# Substitutions in an antibody Fv modelled against the protease Prp

An arginine on a helix of the ribosomal processing cysteine protease Prp marked the site studied here, where the third complementarity-determining regions (CDRs) of both antibody chains met. All structures and binding effects were computed rather than measured.

Target sequence: MIVVTMTQSSLTIDGHAARPAGVPAGNNIVCAAVSALTLTLIEGMRAVAGMRIDTEERDGRIRIGWMQMNEKGRALLDTWLIGIQNIRDSYGEITIL

Starting Fv: VH: EVQLVESGAEVKKPGSSVKVSCKASGDTLSDSAISWVRQAPGQGLEWMGGIIPSSGFPNYAQKFQGRVTITADESTSTAYMELSSLRSEDTAVYYCARQLLFESPGGNYDYAMDVWGQGTTVTVSS VL: QSALTQPASVSGSLGQSVTISCTGSSSDVGGNDIVSWYQQHPGKAPNLMIYDTDTRSGVSNRFSGSKSGNTASLTISGLQAEDEADYYCSSSLVMLATVFGGGTKLTVL

Here is the predicted structure of the unmutated complex.
């Protein structure tokens, strides 16, 4: 079960392996898809939106925090959620809080 | 100058469904979003969900996921909210509101609800 | 940030100023959140008064917004009888998701 938690300035994904330390075995398509979208969001926020963000990646948890949200970053974040919702609707295993 | 006009008051029995409409006049919904907010008697405001009419992508509050369906018909400039499996606790005024993305002086971007419908009273009683 | 805390009520005398606070319970990495303010008279829909710190066009300049840390403030100067209403702060999350404060009843004495 993957749990997504959002505040106005942070995003937390709990319940799947952190990308750098323990990429999951290939059996879990949901975990791979969530990881791909989330890492793309992180790089997009930094490189495309020019945002300053903090990330923490540990044992099945990814946290992304920011101080200011610009227009490009808002678009990236909304797009990310659309992707997460599509995965949930197709495969389940995701709760969005 | 956009105005949002909601459908009339409804009295419903527990276990039934209600569908409230929200029609935009003046301008179209093509570049905006519609949210639904309810207010139980004597209570505060509670966001239920919203939709971007041009794309048809809804988002729902977790509390209502599975019971609420929000749709839009861009050709008629009308959004709809349907709430199923009604309970007495669903007795409330249901507002629709246009939600736009605004820029703050610091360059932050966030949503706010700048135009509201008049509200639709839904009473759920045996 | 899933909760915004407002006082349940505030009061002030005609012609004076009052301030309504709205505090987030965020443990985020920093930055001031954007908060909007809505006024609601009995039996009426809410009306957007303040976006972040900007007073909306057509709203009296007696209404002003400010923020510091995790707290946003709505200040109403020169109180008038028609200012007696409920006031809500709000913040948005992803894809339209919105959190409202519990509301503050303003009584004009």
């Amino acid at each position: 079960m993957i749990v997504v938690t959002m505040t106005q300035s942070s995003l937390t994904i709990d319940g799947h392996a952190a990308r750098p330390a323990g990429v999951p075995a290939g059996n879990n398509i949901v975990c791979a898809a969530v990881s791909a979208l989330t890492l793309t969001l992180i790089e997009g926020m930094r490189a495309v939106a020019g945002m300053r963000i903090d990330t923490e990646e540990r044992d099945g948890r990814i946290r992304i925090g920011w101080m200011q949200m610009n227009e490009k970053g808002r678009a990236l974040l909304d797009t990310w959620l659309i992707g997460i919702q599509n995965i949930r609707d197709s495969y389940g295993e995701i709760t969005i809080l | 100058e956009v105005q949002l006009v909601e459908s009339g008051a409804e009295v419903k029995k527990p276990g039934s469904s209600v569908k409230v409409s929200c029609k935009a006049s003046g301008d179209t919904l093509s570049d905006s979003a519609i949210s639904w907010v309810r207010q139980a008697p004597g209570q505060g405001l509670e966001w239920m969900g919203g939709i971007i009419p041009s794309s048809g992508f809804p988002n729902y509050a977790q509390k209502f996921q599975g019971r609420v369906t929000i749709t839009a018909d861009e050709s008629t400039s009308t959004a709809y909210m349907e709430l199923s499996s009604l309970r007495s606790e669903d007795t409330a005024v249901y507002y629709c509101a246009r939600q736009l993305l605004f820029e703050s002086p610091g360059g932050n971007y966030d949503y706010a609800m700048d135009v509201w419908g008049q509200g639709t009273t839904v009473t759920v009683s045996s | 940030q899933s909760a915004l805390t407002q006082p349940a009520s505030v009061s002030g005398s005609l012609g004076q100023s009052v301030t309504i606070s709205c505090t987030g319970s965020s443990s985020d990495v920093g930055g001031n959140d954007i908060v909007s303010w809505y006024q609601q008279h009995p039996g009426k829909a809410p009306n957007l008064m303040i976006y972040d710190t900007d007073t909306r066009s057509g709203v009296s300049n007696r209404f002003s917004g400010s923020k510091s840390g995790n707290t946003a403030s709505l200040t109403i100067s020169g109180l008038q009888a028609e200012d007696e209403a409920d006031y809500y702060c709000s913040s948005s999350l992803v894809m339209l998701a919105t959190v409202f404060g519990g509301g503050t009843k303003l009584t004009v004495l």

Numbering runs sequentially along each chain, without an antibody numbering scheme. The arginine, target R74, formed a salt bridge with heavy-chain D110. Farther along its helix, target L77, D78, L81, I82 and Q85 met CDR-L3 and the heavy-chain loops, while CDR-L1 reached the polar stretch from target T7 to S10.

## Light-chain I34V and V94A

Predicted binding by the mutant with light-chain I to V at position 34 and V to A at position 94 surpassed that of the starting design, making it the current lead. Position 34 lost a backbone hydrogen bond to target Q8, and A94 kept target L77 and L81 but let go of M6. These losses did not explain the gain.

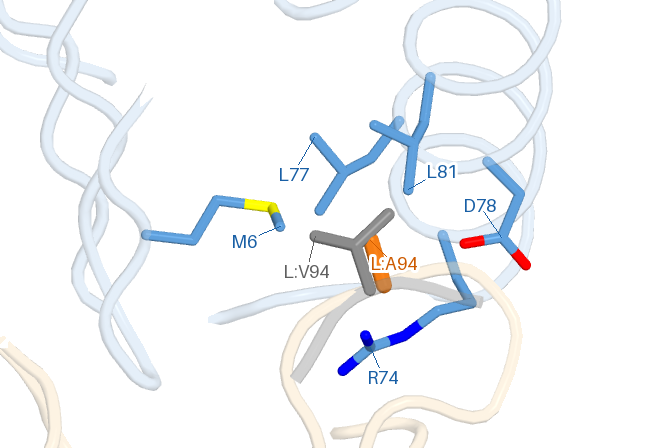
Light-chain V94A beside target M6, L77 and L81, with the old side chain gray, the new one orange and target residues blue. Only one of the repeated predictions is pictured each time, with dashes for its possible hydrogen bonds; the description keeps to bonds found in a majority of the models.

## Heavy-chain F57L and light-chain A94Y

The computed outcome of heavy-chain F to L at position 57 with light-chain A to Y at position 94 was a loss of binding. L57 still touched target I82. Y94 traded target L77 for M6, and neighbouring light-chain L93 lost M6. Tyrosine may have been too bulky beside the helix, although its effect was not isolated.

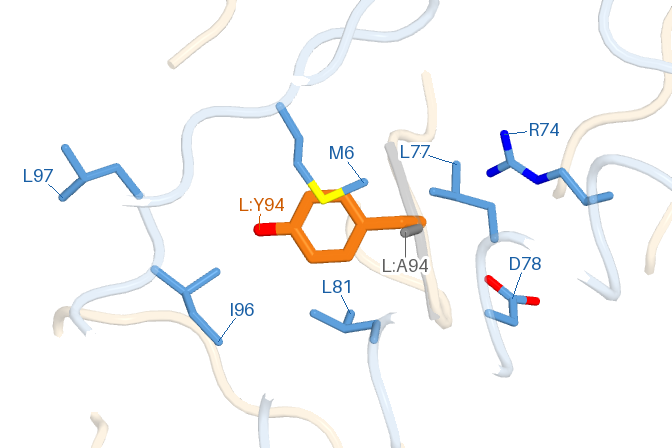
Light-chain A94Y near target M6, L77 and L81.

## Light-chain S27D and D33I

The mutant with light-chain S to D at position 27 and D to I at position 33 was set against the current lead, and its predicted binding was superior. Both substitutions were kept. S27 had only grazed the target, whereas D27 made a backbone hydrogen bond to target R63, whose positive charge plausibly suited an acid nearby. Position 33 largely withdrew from target Q8, and light-chain A94 picked up target M6.

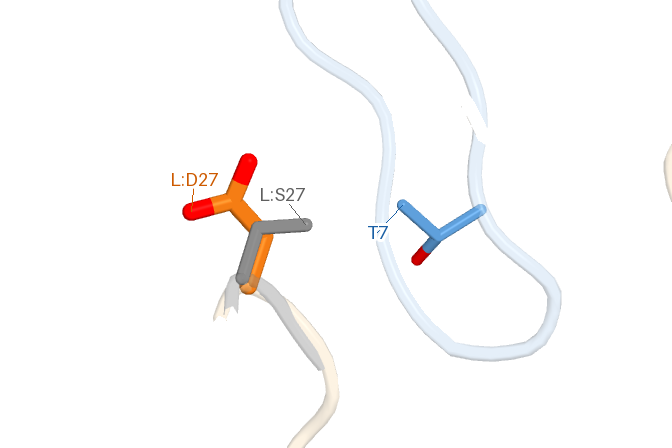
Light-chain S27D beside target T7.

## Heavy-chain N108E and light-chain L93V

Carrying heavy-chain N to E at position 108 and light-chain L to V at position 93, the binder formed a weaker modelled interaction than the current lead. Both positions kept their target partners: Q68 and M69 for E108, and M6, T7 and R74 for V93. Elsewhere, two hydrogen bonds appeared while some packing against target Q8 and L81 disappeared, leaving the cause unclear.

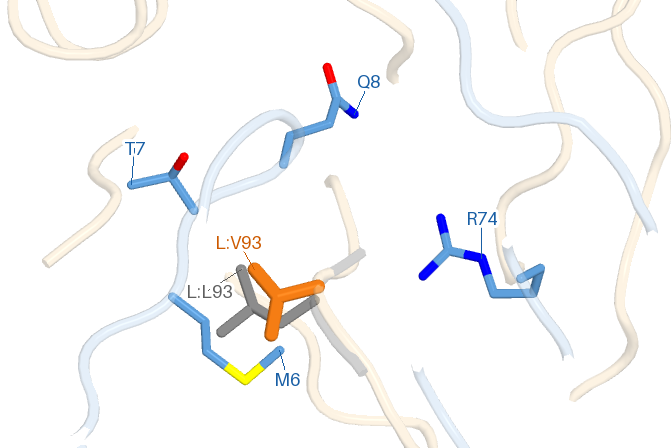
Light-chain L93V among target M6, T7, Q8 and R74.

## Heavy-chain N108L and light-chain S92G

The binder bearing heavy-chain N to L at position 108 and light-chain S to G at position 92 was predicted to engage Prp far less tightly than the current lead. Leucine, lacking an amide, lost the hydrogen bond to the target M69 backbone, while position 92 stayed marginal. So small a contact change hardly explained the drop; glycine may have made CDR-L3 too flexible.

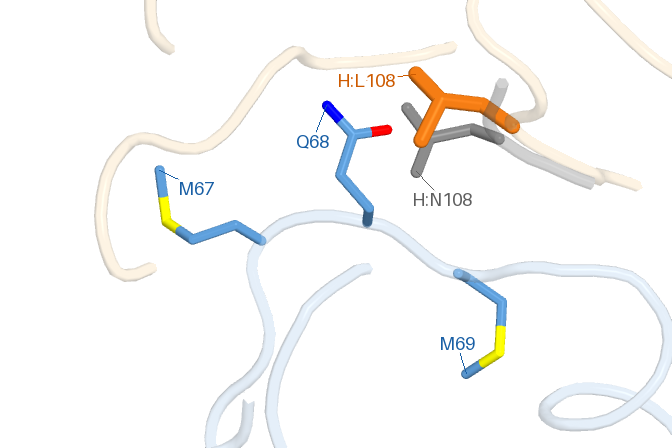
Heavy-chain N108L beside target M67, Q68 and M69.

## Light-chain I33E, A94S and M95K

Light-chain I to E at position 33, A to S at position 94 and M to K at position 95 made for a far worse predicted binder. Position 33 remained peripheral. S94 lost the packing against target M6, L77 and L81, and K95 lost that against D78, L81 and I82, keeping only its backbone hydrogen bond to D78. Polar side chains probably suited this largely hydrophobic patch poorly.

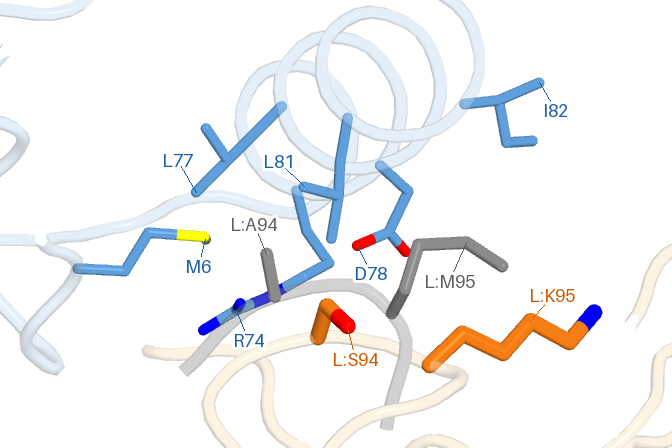
Light-chain A94S and M95K facing target M6, L77, D78, L81 and I82.

## Heavy-chain F57S and light-chain V34G

Predicted binding by the mutant with heavy-chain F to S at position 57 and light-chain V to G at position 34 trailed far behind that of the current lead. In the lead, F57 rested on target I82 and the V34 backbone bonded to target Q8. The mutant could not be placed reliably, so its contacts were unknown. Removing two hydrophobic side chains may have cost both packing and loop support.

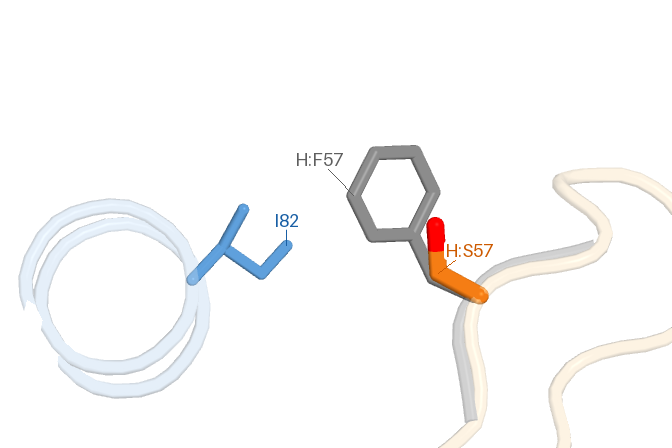
Heavy-chain F57S near target I82, with the mutant laid onto the current lead's pose.

## Heavy-chain F57I, light-chain S91T and M95L

The computed outcome of heavy-chain F to I at position 57, with light-chain S to T at position 91 and M to L at position 95, was a gain in binding. This mutant became the current lead. I57 and L95 preserved the hydrophobic contacts on the helix, while T91 added a hydrogen bond to target Q8. Light-chain S2 also paired backbones with target M6, though light-chain A94 lost target L81. The new bonds may have helped, but no single substitution could be credited.

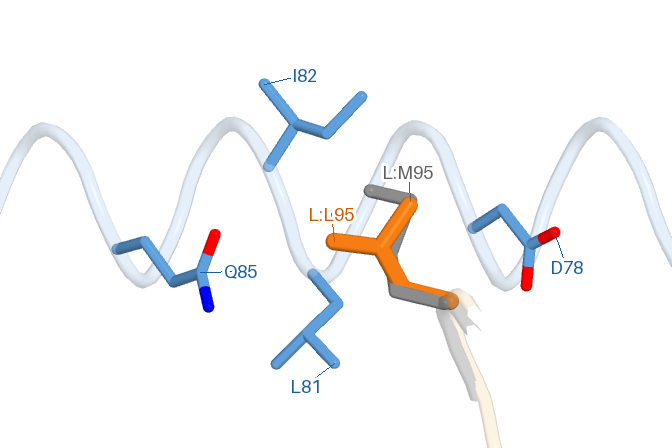
Light-chain M95L against target D78, L81, I82 and Q85.

## Heavy-chain N108M and light-chain V29E

The mutant with heavy-chain N to M at position 108 and light-chain V to E at position 29 was compared with the current lead, and its predicted binding was indistinguishable. The lead stayed. M108 kept target Q68 but lost the hydrogen bond to M69, and E29 lost a backbone bond to target S9, suggesting that neither bond was essential.

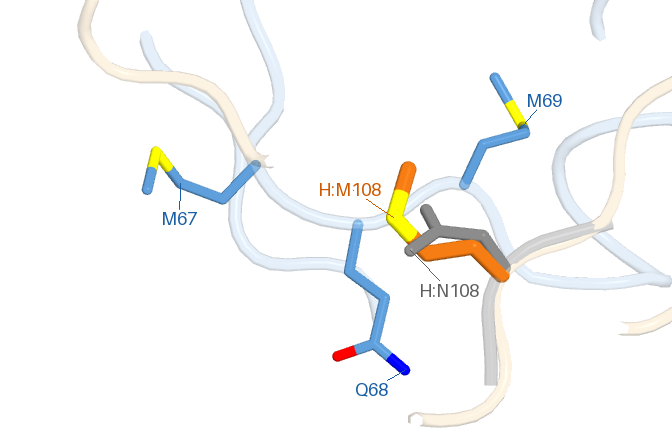
Heavy-chain N108M beside target M67, Q68 and M69.

## Heavy-chain Y111F and light-chain A94G

Carrying heavy-chain Y to F at position 111 and light-chain A to G at position 94, the binder formed a weaker predicted interaction than the current lead. Without the hydroxyl, F111 lost the hydrogen bond to target D78 and leaned on R74 instead. Without the methyl, G94 lost its packing against target M6 and L77. Either deletion could have mattered.

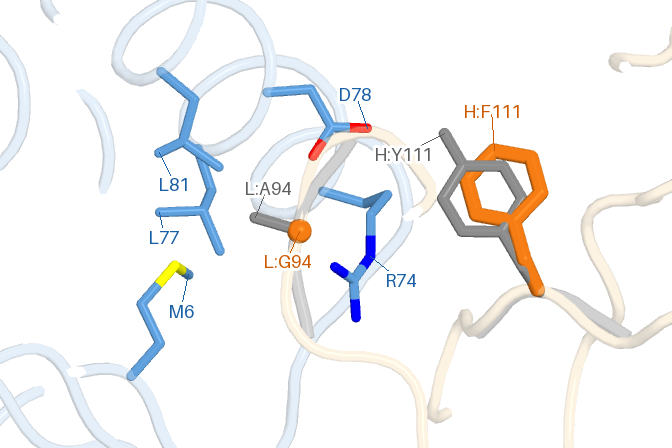
Light-chain A94G and heavy-chain Y111F around target M6, R74, L77 and D78.

## Heavy-chain P58T and N108H

The binder bearing heavy-chain P to T at position 58 and N to H at position 108 was expected to engage Prp about as tightly as the current lead, which was retained. T58 gained a backbone hydrogen bond to target Q85. H108, polar like asparagine, kept the bond to the target M69 backbone and shifted its packing from Q68 to M69.

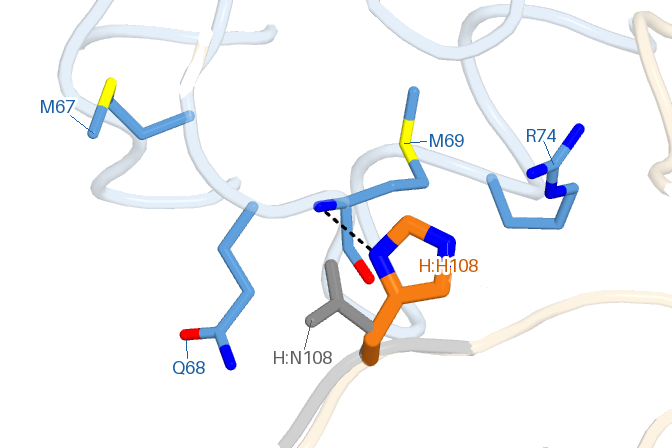
Heavy-chain N108H near target Q68 and M69.

## Light-chain D28K and I33R

Light-chain D to K at position 28 and I to R at position 33 made for a worse binder in the predictions. D28 had hydrogen-bonded to target T7 and S9 and to the backbone of Q8 and S9. Lysine, whose charged side chain cannot accept hydrogen bonds, lost this network, and R33 only skimmed Q8. Added positive charge near target R63 may also have hurt.

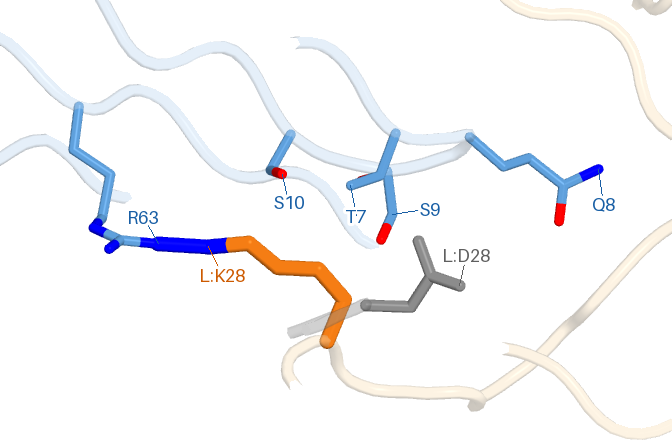
Light-chain D28K beside target T7, Q8, S9 and R63.

## Heavy-chain I57V and light-chain G30I

Modelled binding by the mutant with heavy-chain I to V at position 57 and light-chain G to I at position 30 resembled that of the current lead, so neither substitution was kept. V57 still reached target I82, and I30 added packing against target G65, W66 and M67. Losing the light-chain S2 pairing with target M6 may have offset that extra surface.

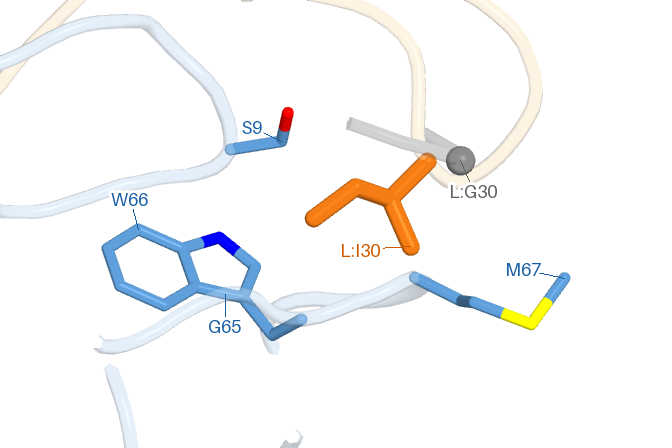
Light-chain G30I beside target G65, W66 and M67.

## Heavy-chain G107H and D110S, light-chain D28T

The predicted outcome of heavy-chain G to H at position 107 and D to S at position 110, with light-chain D to T at position 28, was a loss of binding. H107 gained a backbone hydrogen bond to target Q68, but S110 gave up the salt bridge to target R74, and T28 lost the network at target T7 to S9. Short hydroxyl side chains apparently could not replace one or both carboxylates.

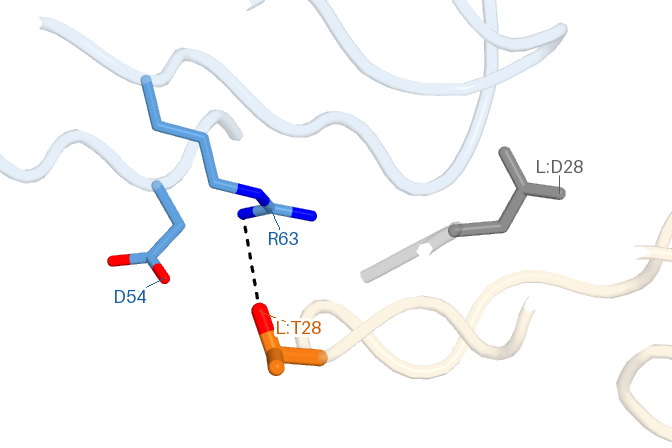
Light-chain D28T with target D54 and R63, the current lead being laid onto the mutant's pose.

## Heavy-chain G106A, light-chain T91N and S92K

Set against the current lead, the mutant with heavy-chain G to A at position 106, plus light-chain T to N at position 91 and S to K at position 92, had far inferior computed binding. A106 kept its backbone bond to target Q68. N91 still touched target Q8 but lost its hydrogen bond, and light-chain S2 no longer paired with target M6. K92 made little contact, though its charge may have been unwelcome near target R74.

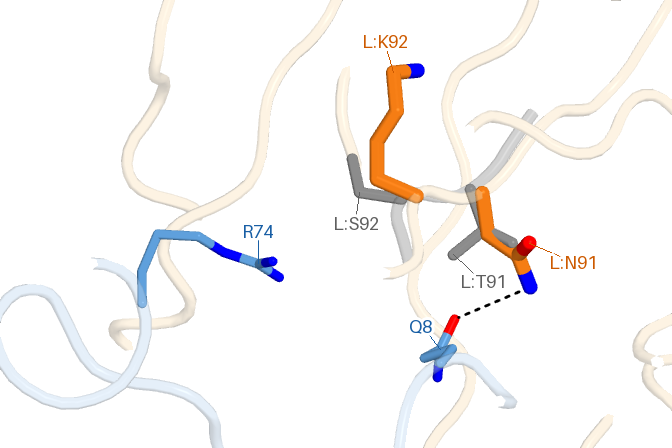
Light-chain T91N and S92K near target Q8 and R74.

## Heavy-chain N59P, L101T and D110L

Carrying heavy-chain N to P at position 59, L to T at position 101 and D to L at position 110, the binder formed a weaker modelled interaction than the current lead. P59 lost the hydrogen bond to target Q85. Target R74 lost both its packing with position 101 and its salt bridge with position 110, which probably left it less well accommodated.

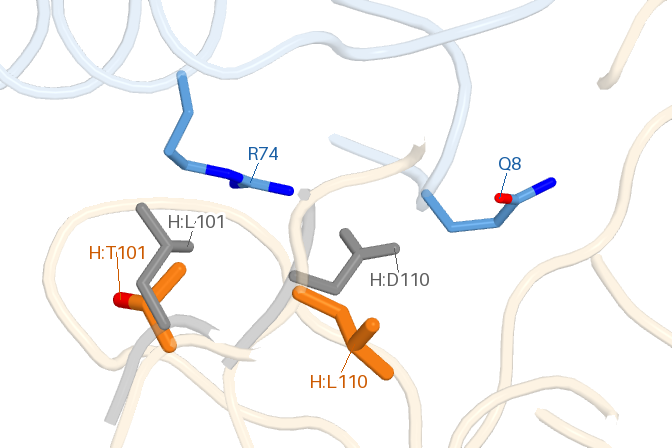
Heavy-chain D110L and L101T around target Q8 and R74.

## Heavy-chain Y109L, light-chain S92V and L93N

The binder bearing heavy-chain Y to L at position 109, with light-chain S to V at position 92 and L to N at position 93, was predicted to engage Prp far less tightly than the current lead. L109 kept its backbone pairing with target M69 but lost N70 and the bond to R74. V92 stayed marginal, and N93 added contacts with target M6 and Q8. Heavy-chain L101, N108 and Y111 also lost contacts, suggesting a wider disturbance of CDR-H3.

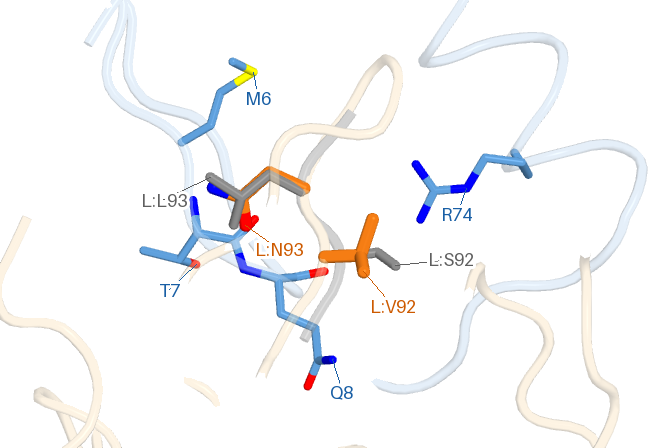
Light-chain L93N and S92V among target M6, T7, Q8 and R74.

## The resulting design

The best design overall combined heavy-chain I57 with light-chain D27, I33, V34, T91, A94 and L95. Its predicted binding was far better than that of the start, and its interface was modelled with confidence.

Final Fv: VH: EVQLVESGAEVKKPGSSVKVSCKASGDTLSDSAISWVRQAPGQGLEWMGGIIPSSGIPNYAQKFQGRVTITADESTSTAYMELSSLRSEDTAVYYCARQLLFESPGGNYDYAMDVWGQGTTVTVSS VL: QSALTQPASVSGSLGQSVTISCTGSSDDVGGNIVVSWYQQHPGKAPNLMIYDTDTRSGVSNRFSGSKSGNTASLTISGLQAEDEADYYCSTSLALLATVFGGGTKLTVL

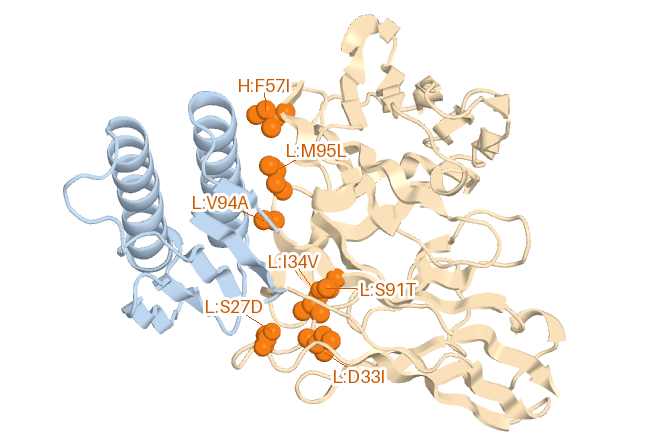
The whole final complex, with Prp pale blue, the binder pale orange and side chains that differ from the start as orange spheres.

## What Prp asked of a binder

Around target R74, the predictions favored keeping heavy-chain D110 for charge pairing, L101 for packing, Y109 along target M69 to E71, and Y111 for its hydrogen bond to target D78. On the hydrophobic patch of target M6, L77, L81 and I82, they favored a small alanine at light-chain position 94 and larger nonpolar side chains at light-chain 95 and heavy-chain 57. Along target T7 to S9 and R63, they favored acids at light-chain 27 and 28 and threonine at light-chain 91. Heavy-chain 108 tolerated methionine or histidine, and extra packing from light-chain 30 brought no evident benefit.

Because every mutant combined substitutions, these preferences remained inferences. With that caution, the predictions favored avoiding tyrosine, serine or glycine at light-chain 94, charge at light-chain 95, serine at heavy-chain 57 and basic residues in CDR-L1. They also favored leaving light-chain S92 alone: it scarcely met the target, yet every mutant that replaced it was predicted to bind far worse.